A minibinder against the sheet face of THEM4

The surface covered by this minibinder lay across the beta strands and adjoining loops of a bacterial acyl-coenzyme A thioesterase, THEM4. It combined a hydrophobic patch with several lysines, arginines and histidines. All structures and binding effects described here were computed, and none was measured.

Target sequence: MKMGDKLKDDGYCFVCGKSNPYGLGLEFKQTDHGVTASFCADRRFQGYKGIVHGGIIAALLDEASVKALLLRGIKAVTAEINLRFKNPLSVNEEAIVNADIVQSHGKLHVIRAEIVNSGSKVIAHSMAKLFRYDE

Starting binder: GKVTAVEYSIDTYDDDGSYIVYLLIEFIIDDPNALDPFYTQMFPDVPEEDLDKVLKEARKIAKEEIKIHTEYYEKNN

Modelled complex:
């Protein structure tokens, strides 16, 4: 059984799944070298009172990195993600997640991602190594 | 902003019978409103017998680039 036969998107991703009523509902748009999506995380996604949970920030960065490849027809899984948290993101604060492909060769794709708020304050950034899998 | 830390990795990945060696350096700066700068270099299509040589080269480059970039950021900020 190939990896592609095991990994299915059923629309329930909590970041972007269109069928998940409990999710963030991000819609990623392709850019010249990656993807972008706007989002606003409500209280359901908080960690400490009024602050978006760091794990949600990580999931957004990871999903954006995967989408940078997926919208280009490349199916990959995240092998490594290194995150740096710069500033907290408040619940209900408008923000943008961006991911850009830094370099690719063979099955390896290296993706830089960031979350910024509406005032261009950096919330977090990541560097991820993703591996294309065969279907 | 001032470089407060430098993190780097040199990783080897198997790619269908040859290897990719990947150097990543991240320069952590004290400016909370700026993305941390980085340096990367990829050595693709490395035969197994050349891995030790390429890893040695990557480490040499890492040392040099850390010095150059740390001096640059401190000079210009």
């Amino acid at each position: 059984m190939k990896m592609g036969d095991k990994l299915k998107d059923d629309g329930y991703c909590f970041v972007c799944g269109k069928s998940n009523p409990y999710g963030l509902g991000l819609e990623f748009k392709q850019t010249d070298h990656g993807v972008t999506a706007s989002f606003c995380a409500d209280r359901r996604f908080q960690g400490y009172k009024g602050i978006v949970h760091g794990g949600i920030i990580a999931a957004l960065l990871d999903e954006a990195s995967v989408k940078a490849l997926l919208l280009r027809g490349i199916k990959a899984v995240t092998a490594e993600i290194n995150l740096r948290f710069k500033n907290p993101l408040s619940v209900n604060e408008e923000a943008i997640v961006n991911a850009d492909i830094v370099q690719s060769h063979g099955k390896l794709h290296v993706i830089r991602a960031e979350i910024v708020n509406s005032g261009s304050k950096v919330i977090a950034h990541s560097m991820a190594k993703l591996f294309r899998y065969d279907e | 902003g001032k470089v407060t830390a430098v993190e780097y990795s040199i990783d080897t990945y198997d790619d269908d019978g040859s290897y990719i060696v990947y150097l990543l350096i991240e320069f952590i700066i004290d400016d909370p409103n700026a993305l941390d700068p980085f340096y990367t270099q990829m050595f693709p299509d490395v035969p197994e017998e050349d891995l030790d040589k390429v890893l040695k080269e990557a480490r040499k480059i890492a040392k040099e680039e850390i010095k150059i970039h740390t001096e640059y950021y401190e000079k210009n900020n």

The binder had 77 residues, and every residue numbered 80 or higher belongs to the target. In the starting design, the first running best, Tyr13, Ile20, Tyr22, Leu24 and Phe38 covered the target's Val102, Leu108, Val110, Met127 and Phe131, while acidic side chains paired with basic ones nearby.

The first trial changed isoleucine 20 to histidine and proline 44 to glycine, and computed binding went down. His20 hydrogen-bonded to the target's His105 but gave up Leu108, and Gly44 hardly reached His105. The new bond probably did not repay the lost nonpolar contact.

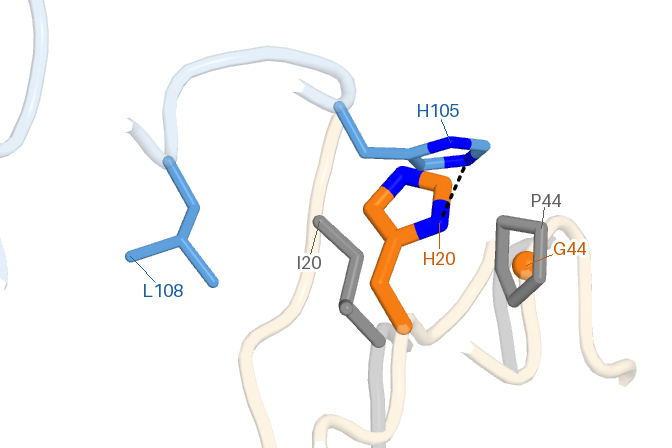
Isoleucine 20 to histidine and proline 44 to glycine near His105 and Leu108, with old side chains gray, new ones orange and target residues blue. Only one of the repeated predictions is pictured each time, with dashes for its possible hydrogen bonds; only those that persist from model to model count as bonds in the text.

Mutating asparagine 33 to aspartate was predicted to be severely damaging. Asn33 had only grazed the target's Asn87 and the loop around Lys121. The variant could not be placed reliably on the target, so contacts offered no explanation.

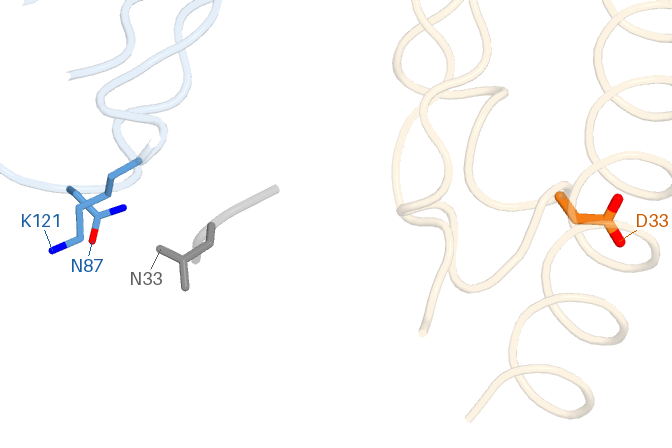
Asparagine 33 to aspartate, overlaid on the earlier pose, near target Asn87 and Lys121.

In the third trial, methionine 42 to leucine ranked far worse than the starting design. Met42 had lain along the target's Gln103, Ser104 and His105. No dependable binding arrangement emerged with leucine, leaving the cause unclear.

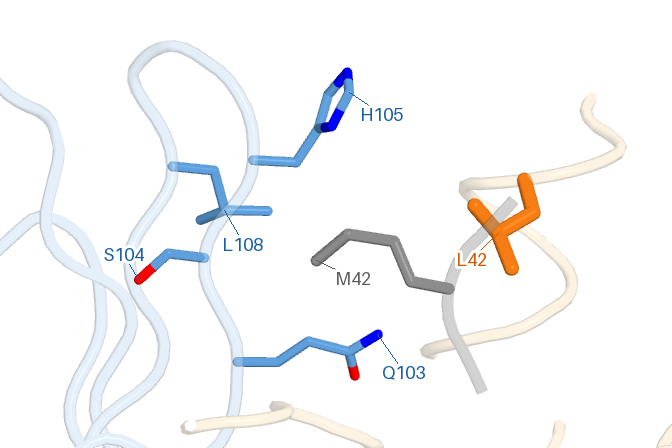
Methionine 42 to leucine, overlaid on the earlier pose, near target Gln103, Ser104 and His105.

With aspartate 11 to histidine and aspartate 15 to isoleucine, the design was predicted to bind more weakly. His11 replaced a like-charge encounter with the target's Glu80 by a hydrogen bond, but lost the salt bridge to Lys129. Both Asp15's backbone-directed hydrogen bond and Asp16's salt bridge to Lys107 also disappeared, and these losses may have outweighed the relief.

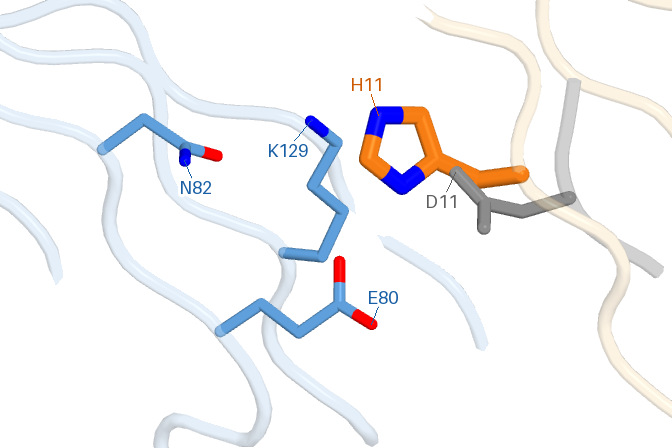
Aspartate 11 to histidine near target Glu80 and Lys129.

Glutamate 7 to aspartate, paired with tyrosine 22 to arginine, sent computed binding sharply down. The modelled complex was too uncertain to interpret. The shorter acid may have reached the target's Arg84 poorly, and arginine would have put a positive charge where the ring had rested against Val110 and Lys129.

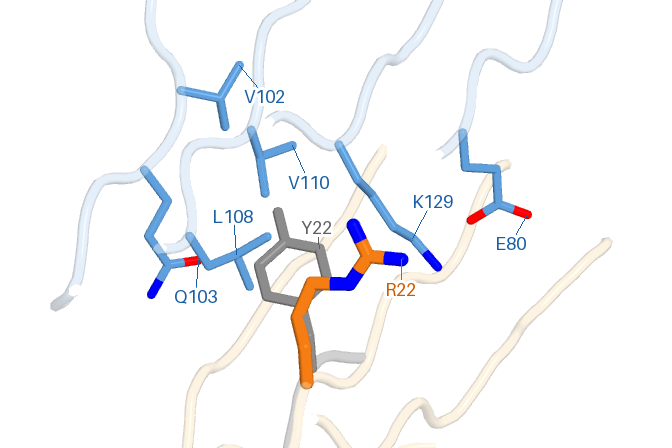
Tyrosine 22 to arginine near target Val110 and Lys129.

The sixth trial combined tyrosine 22 to methionine with leucine 24 to lysine and ranked worse. Met22 kept contact with the target's Val110 but not Lys129. Lys24 still lay against Met127, yet brought its charge close to Lys129, a plausible source of repulsion.

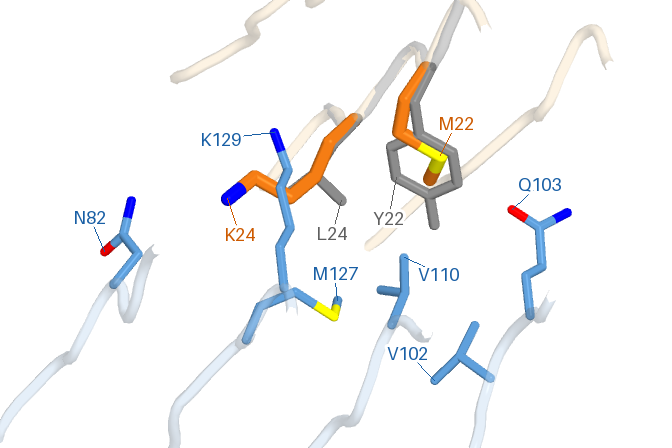
Tyrosine 22 to methionine and leucine 24 to lysine near target Val110, Met127 and Lys129.

Changing aspartate 15 to tyrosine and methionine 42 to threonine was predicted to be highly damaging. Tyr15 leaned on the target's Gly106 and Lys107 without the former hydrogen bond. Thr42 bonded to Gln103 but no longer covered Ser104 or His105, and Asp45 lost its bond to His105. A looser hold on this edge may explain the decline.

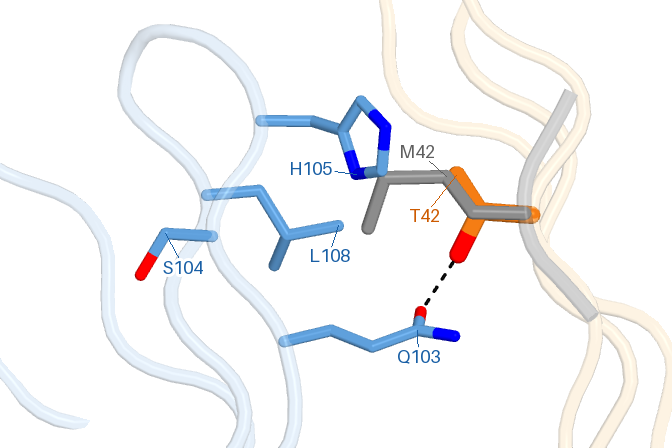
Methionine 42 to threonine near target Gln103, Ser104 and His105.

In the eighth trial, leucine 24 to glutamate was predicted to be advantageous, and the variant became the running best. Glu24 preserved the contact with the target's Met127 and took over the Lys129 salt bridge from Asp11, while the binder's Glu26 engaged Arg84 and His125. Glutamate seemed to suit this boundary, offering methylene groups to the methionine and a carboxylate to the lysine.

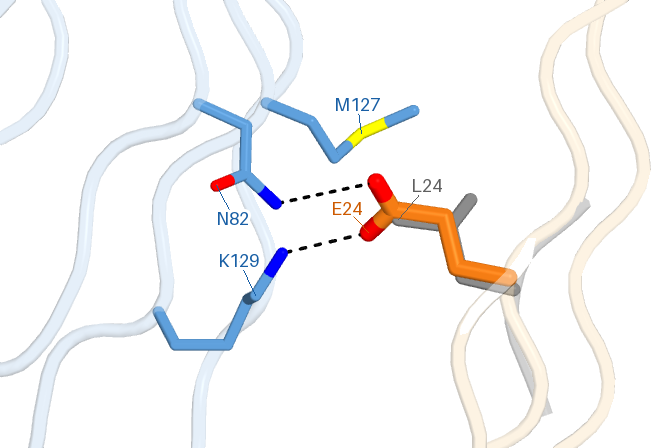
Leucine 24 to glutamate near target Met127 and Lys129.

Asparagine 33 to aspartate, now with leucine 35 to alanine, raised computed binding, and both mutations were carried forward. Asp33 hydrogen-bonded to the target's Asn87, rested against Lys121 and paired its backbone with that of Val122. Ala35 largely withdrew from Glu114, Val122 and His125. Since Asp33 had ranked far worse in the starting design, removing the bulky leucine may have let the loop settle.

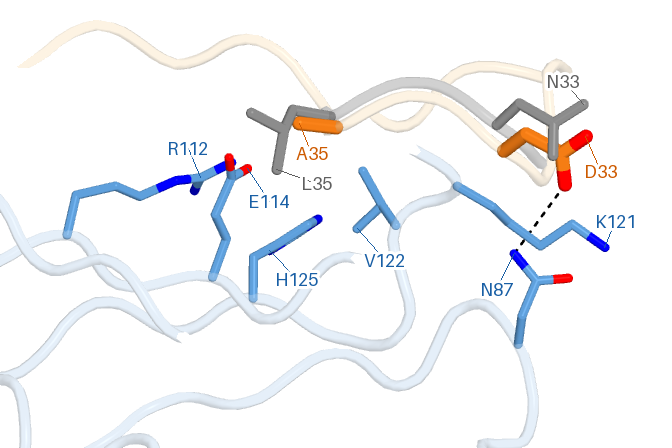
Asparagine 33 to aspartate and leucine 35 to alanine near target Asn87, Lys121, Val122 and His125.

The tenth trial, glutamate 24 to leucine with phenylalanine 38 to proline, ranked far worse than the new running best. Leu24 could not form the salt bridge to the target's Lys129, and proline mostly vacated the ring's place against Val102, Arg112 and Met127. Lacking a backbone amide hydrogen, proline may also have disturbed its strand.

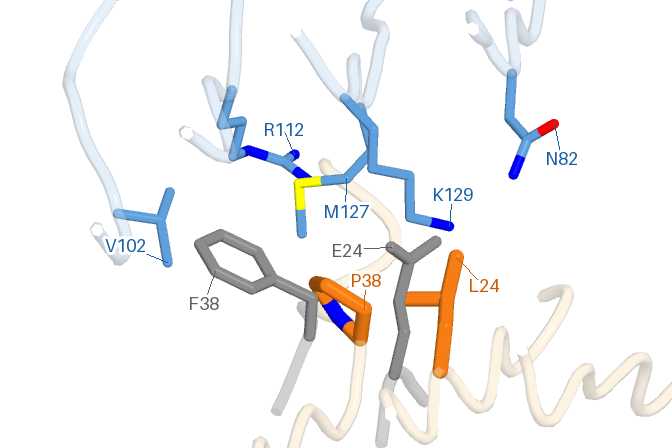
Glutamate 24 to leucine and phenylalanine 38 to proline near target Val102, Arg112, Met127 and Lys129.

Glutamate 26 to glutamine was predicted to be tolerated, without a gain, and was not kept. A salt bridge to the target's Arg84 gave way to a hydrogen bond with Arg112 and contact with His125, apparently an even exchange.

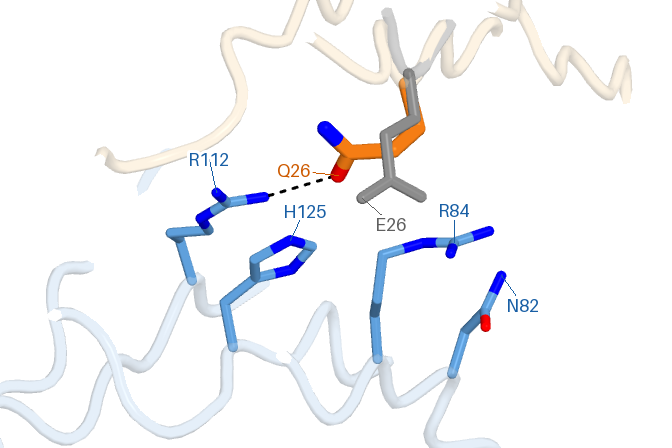
Glutamate 26 to glutamine near target Arg84, Arg112 and His125.

Glycine 1 to methionine and aspartate 33 to asparagine together left computed binding about level, and the running best stood. Position 1 had no lasting contact with the target. Asn33 lost the bond to Asn87 but still met Lys121 and the backbone of Val122, suggesting that with Ala35 present the loop did not need a charge here.

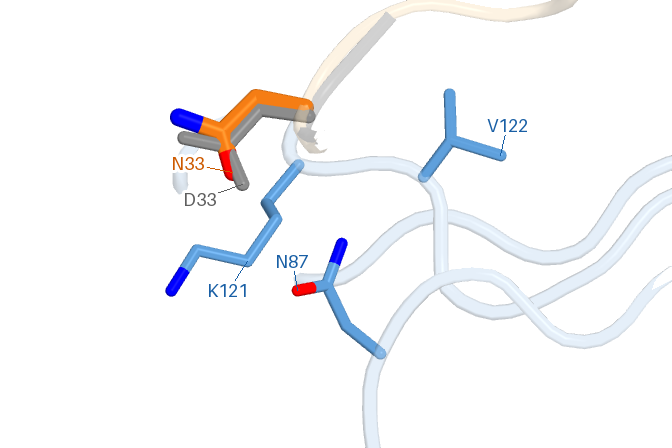
Aspartate 33 to asparagine near target Asn87, Lys121 and Val122.

A variant carrying aspartate 16 to alanine and glutamate 24 to leucine ranked about the same and was set aside. Their salt bridges to the target's Lys107 and Lys129 vanished, but Asp11 paired with Lys129 again, perhaps compensating. This pointed to Pro38 as the likelier cause of the decline in the tenth trial.

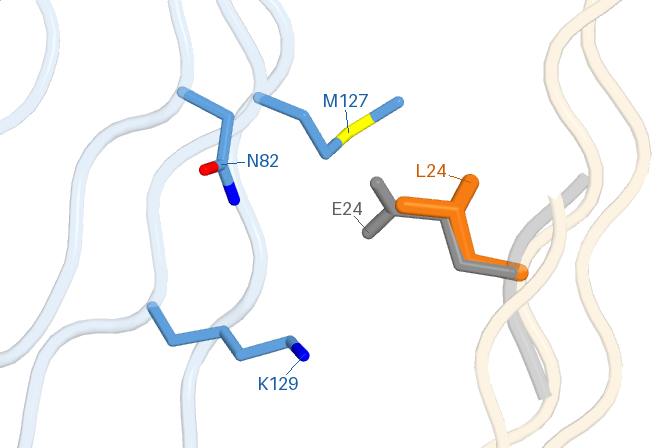
Glutamate 24 to leucine near target Met127 and Lys129.

Isoleucine 29 to glutamine with alanine 34 to leucine was predicted to be neutral, and neither was retained. Position 29 stayed at the fringe of the target's Lys86. Leu34 lost a backbone hydrogen bond to that lysine and only brushed it and Val122, so the added bulk found little to cover.

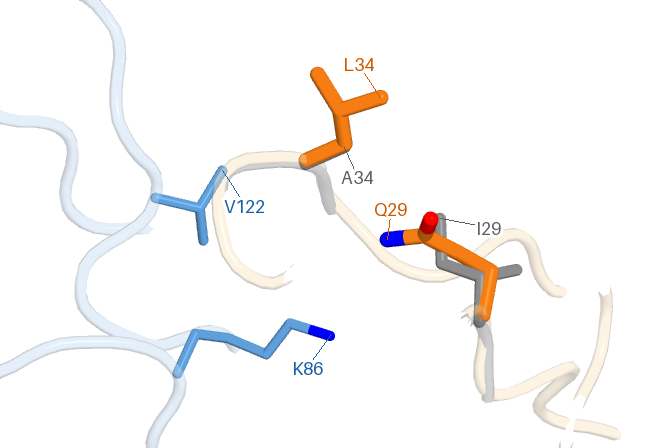
Isoleucine 29 to glutamine and alanine 34 to leucine near target Lys86 and Val122.

After tyrosine 13 to asparagine and aspartate 14 to methionine, the design was predicted to bind more weakly. Asn13 still touched the target's Phe131 but not Leu108, and Met14 found no steady partner. The links from Asp15 and Asp16 to Lys107, and from Glu24 to Lys129, also broke. Losing the aromatic ring was one plausible cause, although the two mutations were not separated.

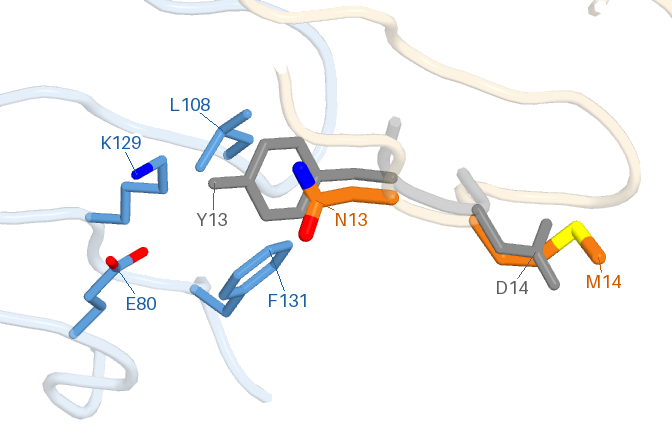
Tyrosine 13 to asparagine and aspartate 14 to methionine near target Leu108, Lys129 and Phe131.

The sixteenth trial joined methionine 42 to leucine with tyrosine 72 to glutamate, and the design was predicted to bind more tightly, becoming the running best. Leu42 held the target's Gln103 and His105 but lost the Leu108 contact that Met42 had acquired. Position 72, in the binder's helix, made no steady target contact before or after. The contacts did not explain the gain, and the contrast with the third trial could reflect Glu72 or the mutations adopted in between.

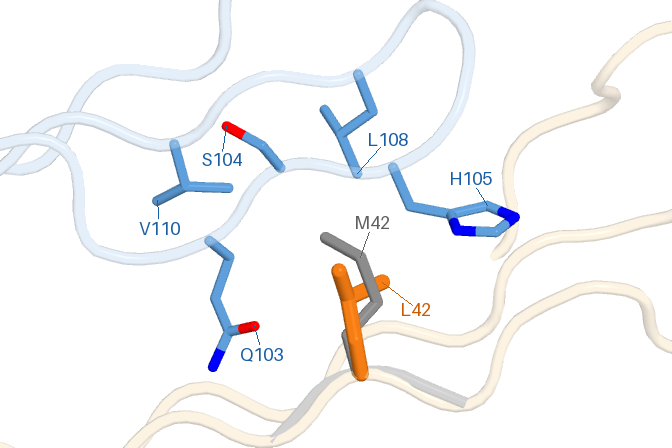
Methionine 42 to leucine near target Gln103, His105 and Leu108.

With leucine 42 to arginine, computed binding went down. Arg42 hydrogen-bonded to the backbone of the target's Ser104 and stayed against His105, but left Gln103. That loss, or a positive charge facing a basic surface, may have been responsible.

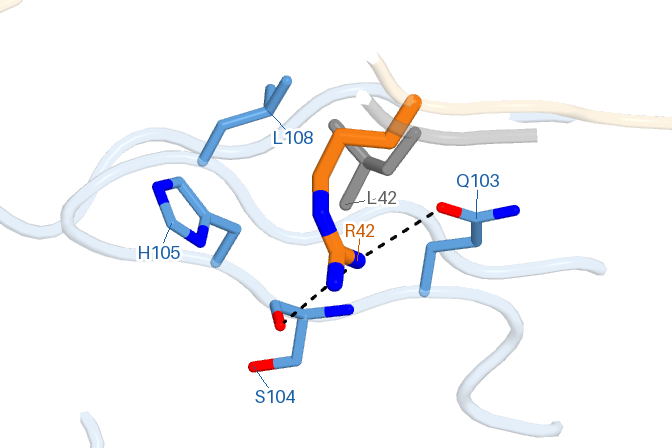
Leucine 42 to arginine near target Gln103, Ser104 and His105.

Leucine 42 to isoleucine was predicted to be tolerated, with little change, so leucine stayed. Ile42 lay against the target's Gln103 but no longer His105, suggesting that Gln103 was the more useful contact in this background.

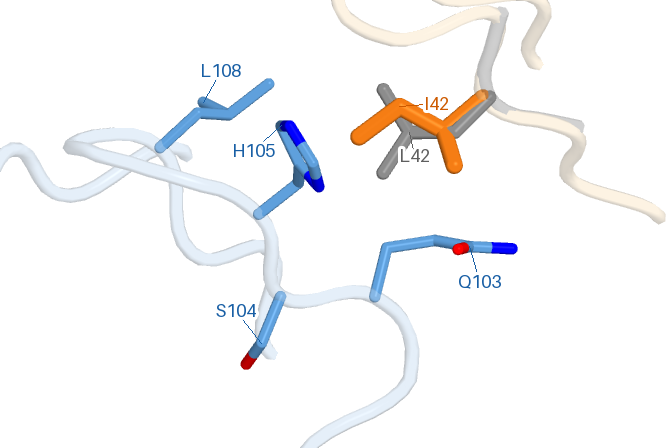
Leucine 42 to isoleucine near target Gln103 and His105.

The best design overall came from the sixteenth trial. It carried leucine 24 to glutamate, asparagine 33 to aspartate, leucine 35 to alanine, methionine 42 to leucine and tyrosine 72 to glutamate. It ranked far better than the start, and its interface was predicted with confidence.

Final binder: GKVTAVEYSIDTYDDDGSYIVYLEIEFIIDDPDAADPFYTQLFPDVPEEDLDKVLKEARKIAKEEIKIHTEEYEKNN

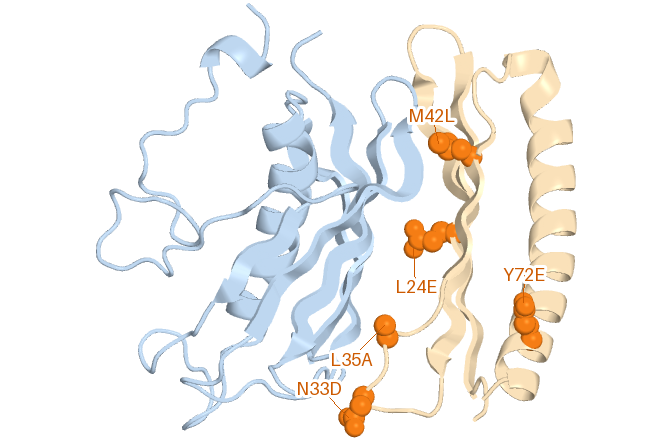
The final complex, with the target pale blue, the binder pale orange and side chains that differ from the start as orange spheres.

For this target, the predictions favored a nonpolar core: Tyr13 against the target's Leu108 and Phe131, Ile20 against His105 and Leu108, Tyr22 against Val110 and Lys129, and Phe38 against Val102, Arg112 and Met127. Around it they favored acids facing basic residues, with Glu7, Glu26 and Asp36 at Arg84, Asp36 also at Lys86, and Glu24 at Lys129, although some individual salt bridges were dispensable. The binder's loop fared best with a small residue at 35 beside aspartate or asparagine at 33, and position 42 suited leucine or isoleucine once the other mutations were present.

The predictions disfavored variants with positive charges at binder positions 22, 24 or 42, polar replacements at 13, 20 or 42, or proline at 38. Most of those warnings came from paired mutations, and context mattered: Asp33 and Leu42 each ranked far worse alone in the starting design, yet both belonged to the best one.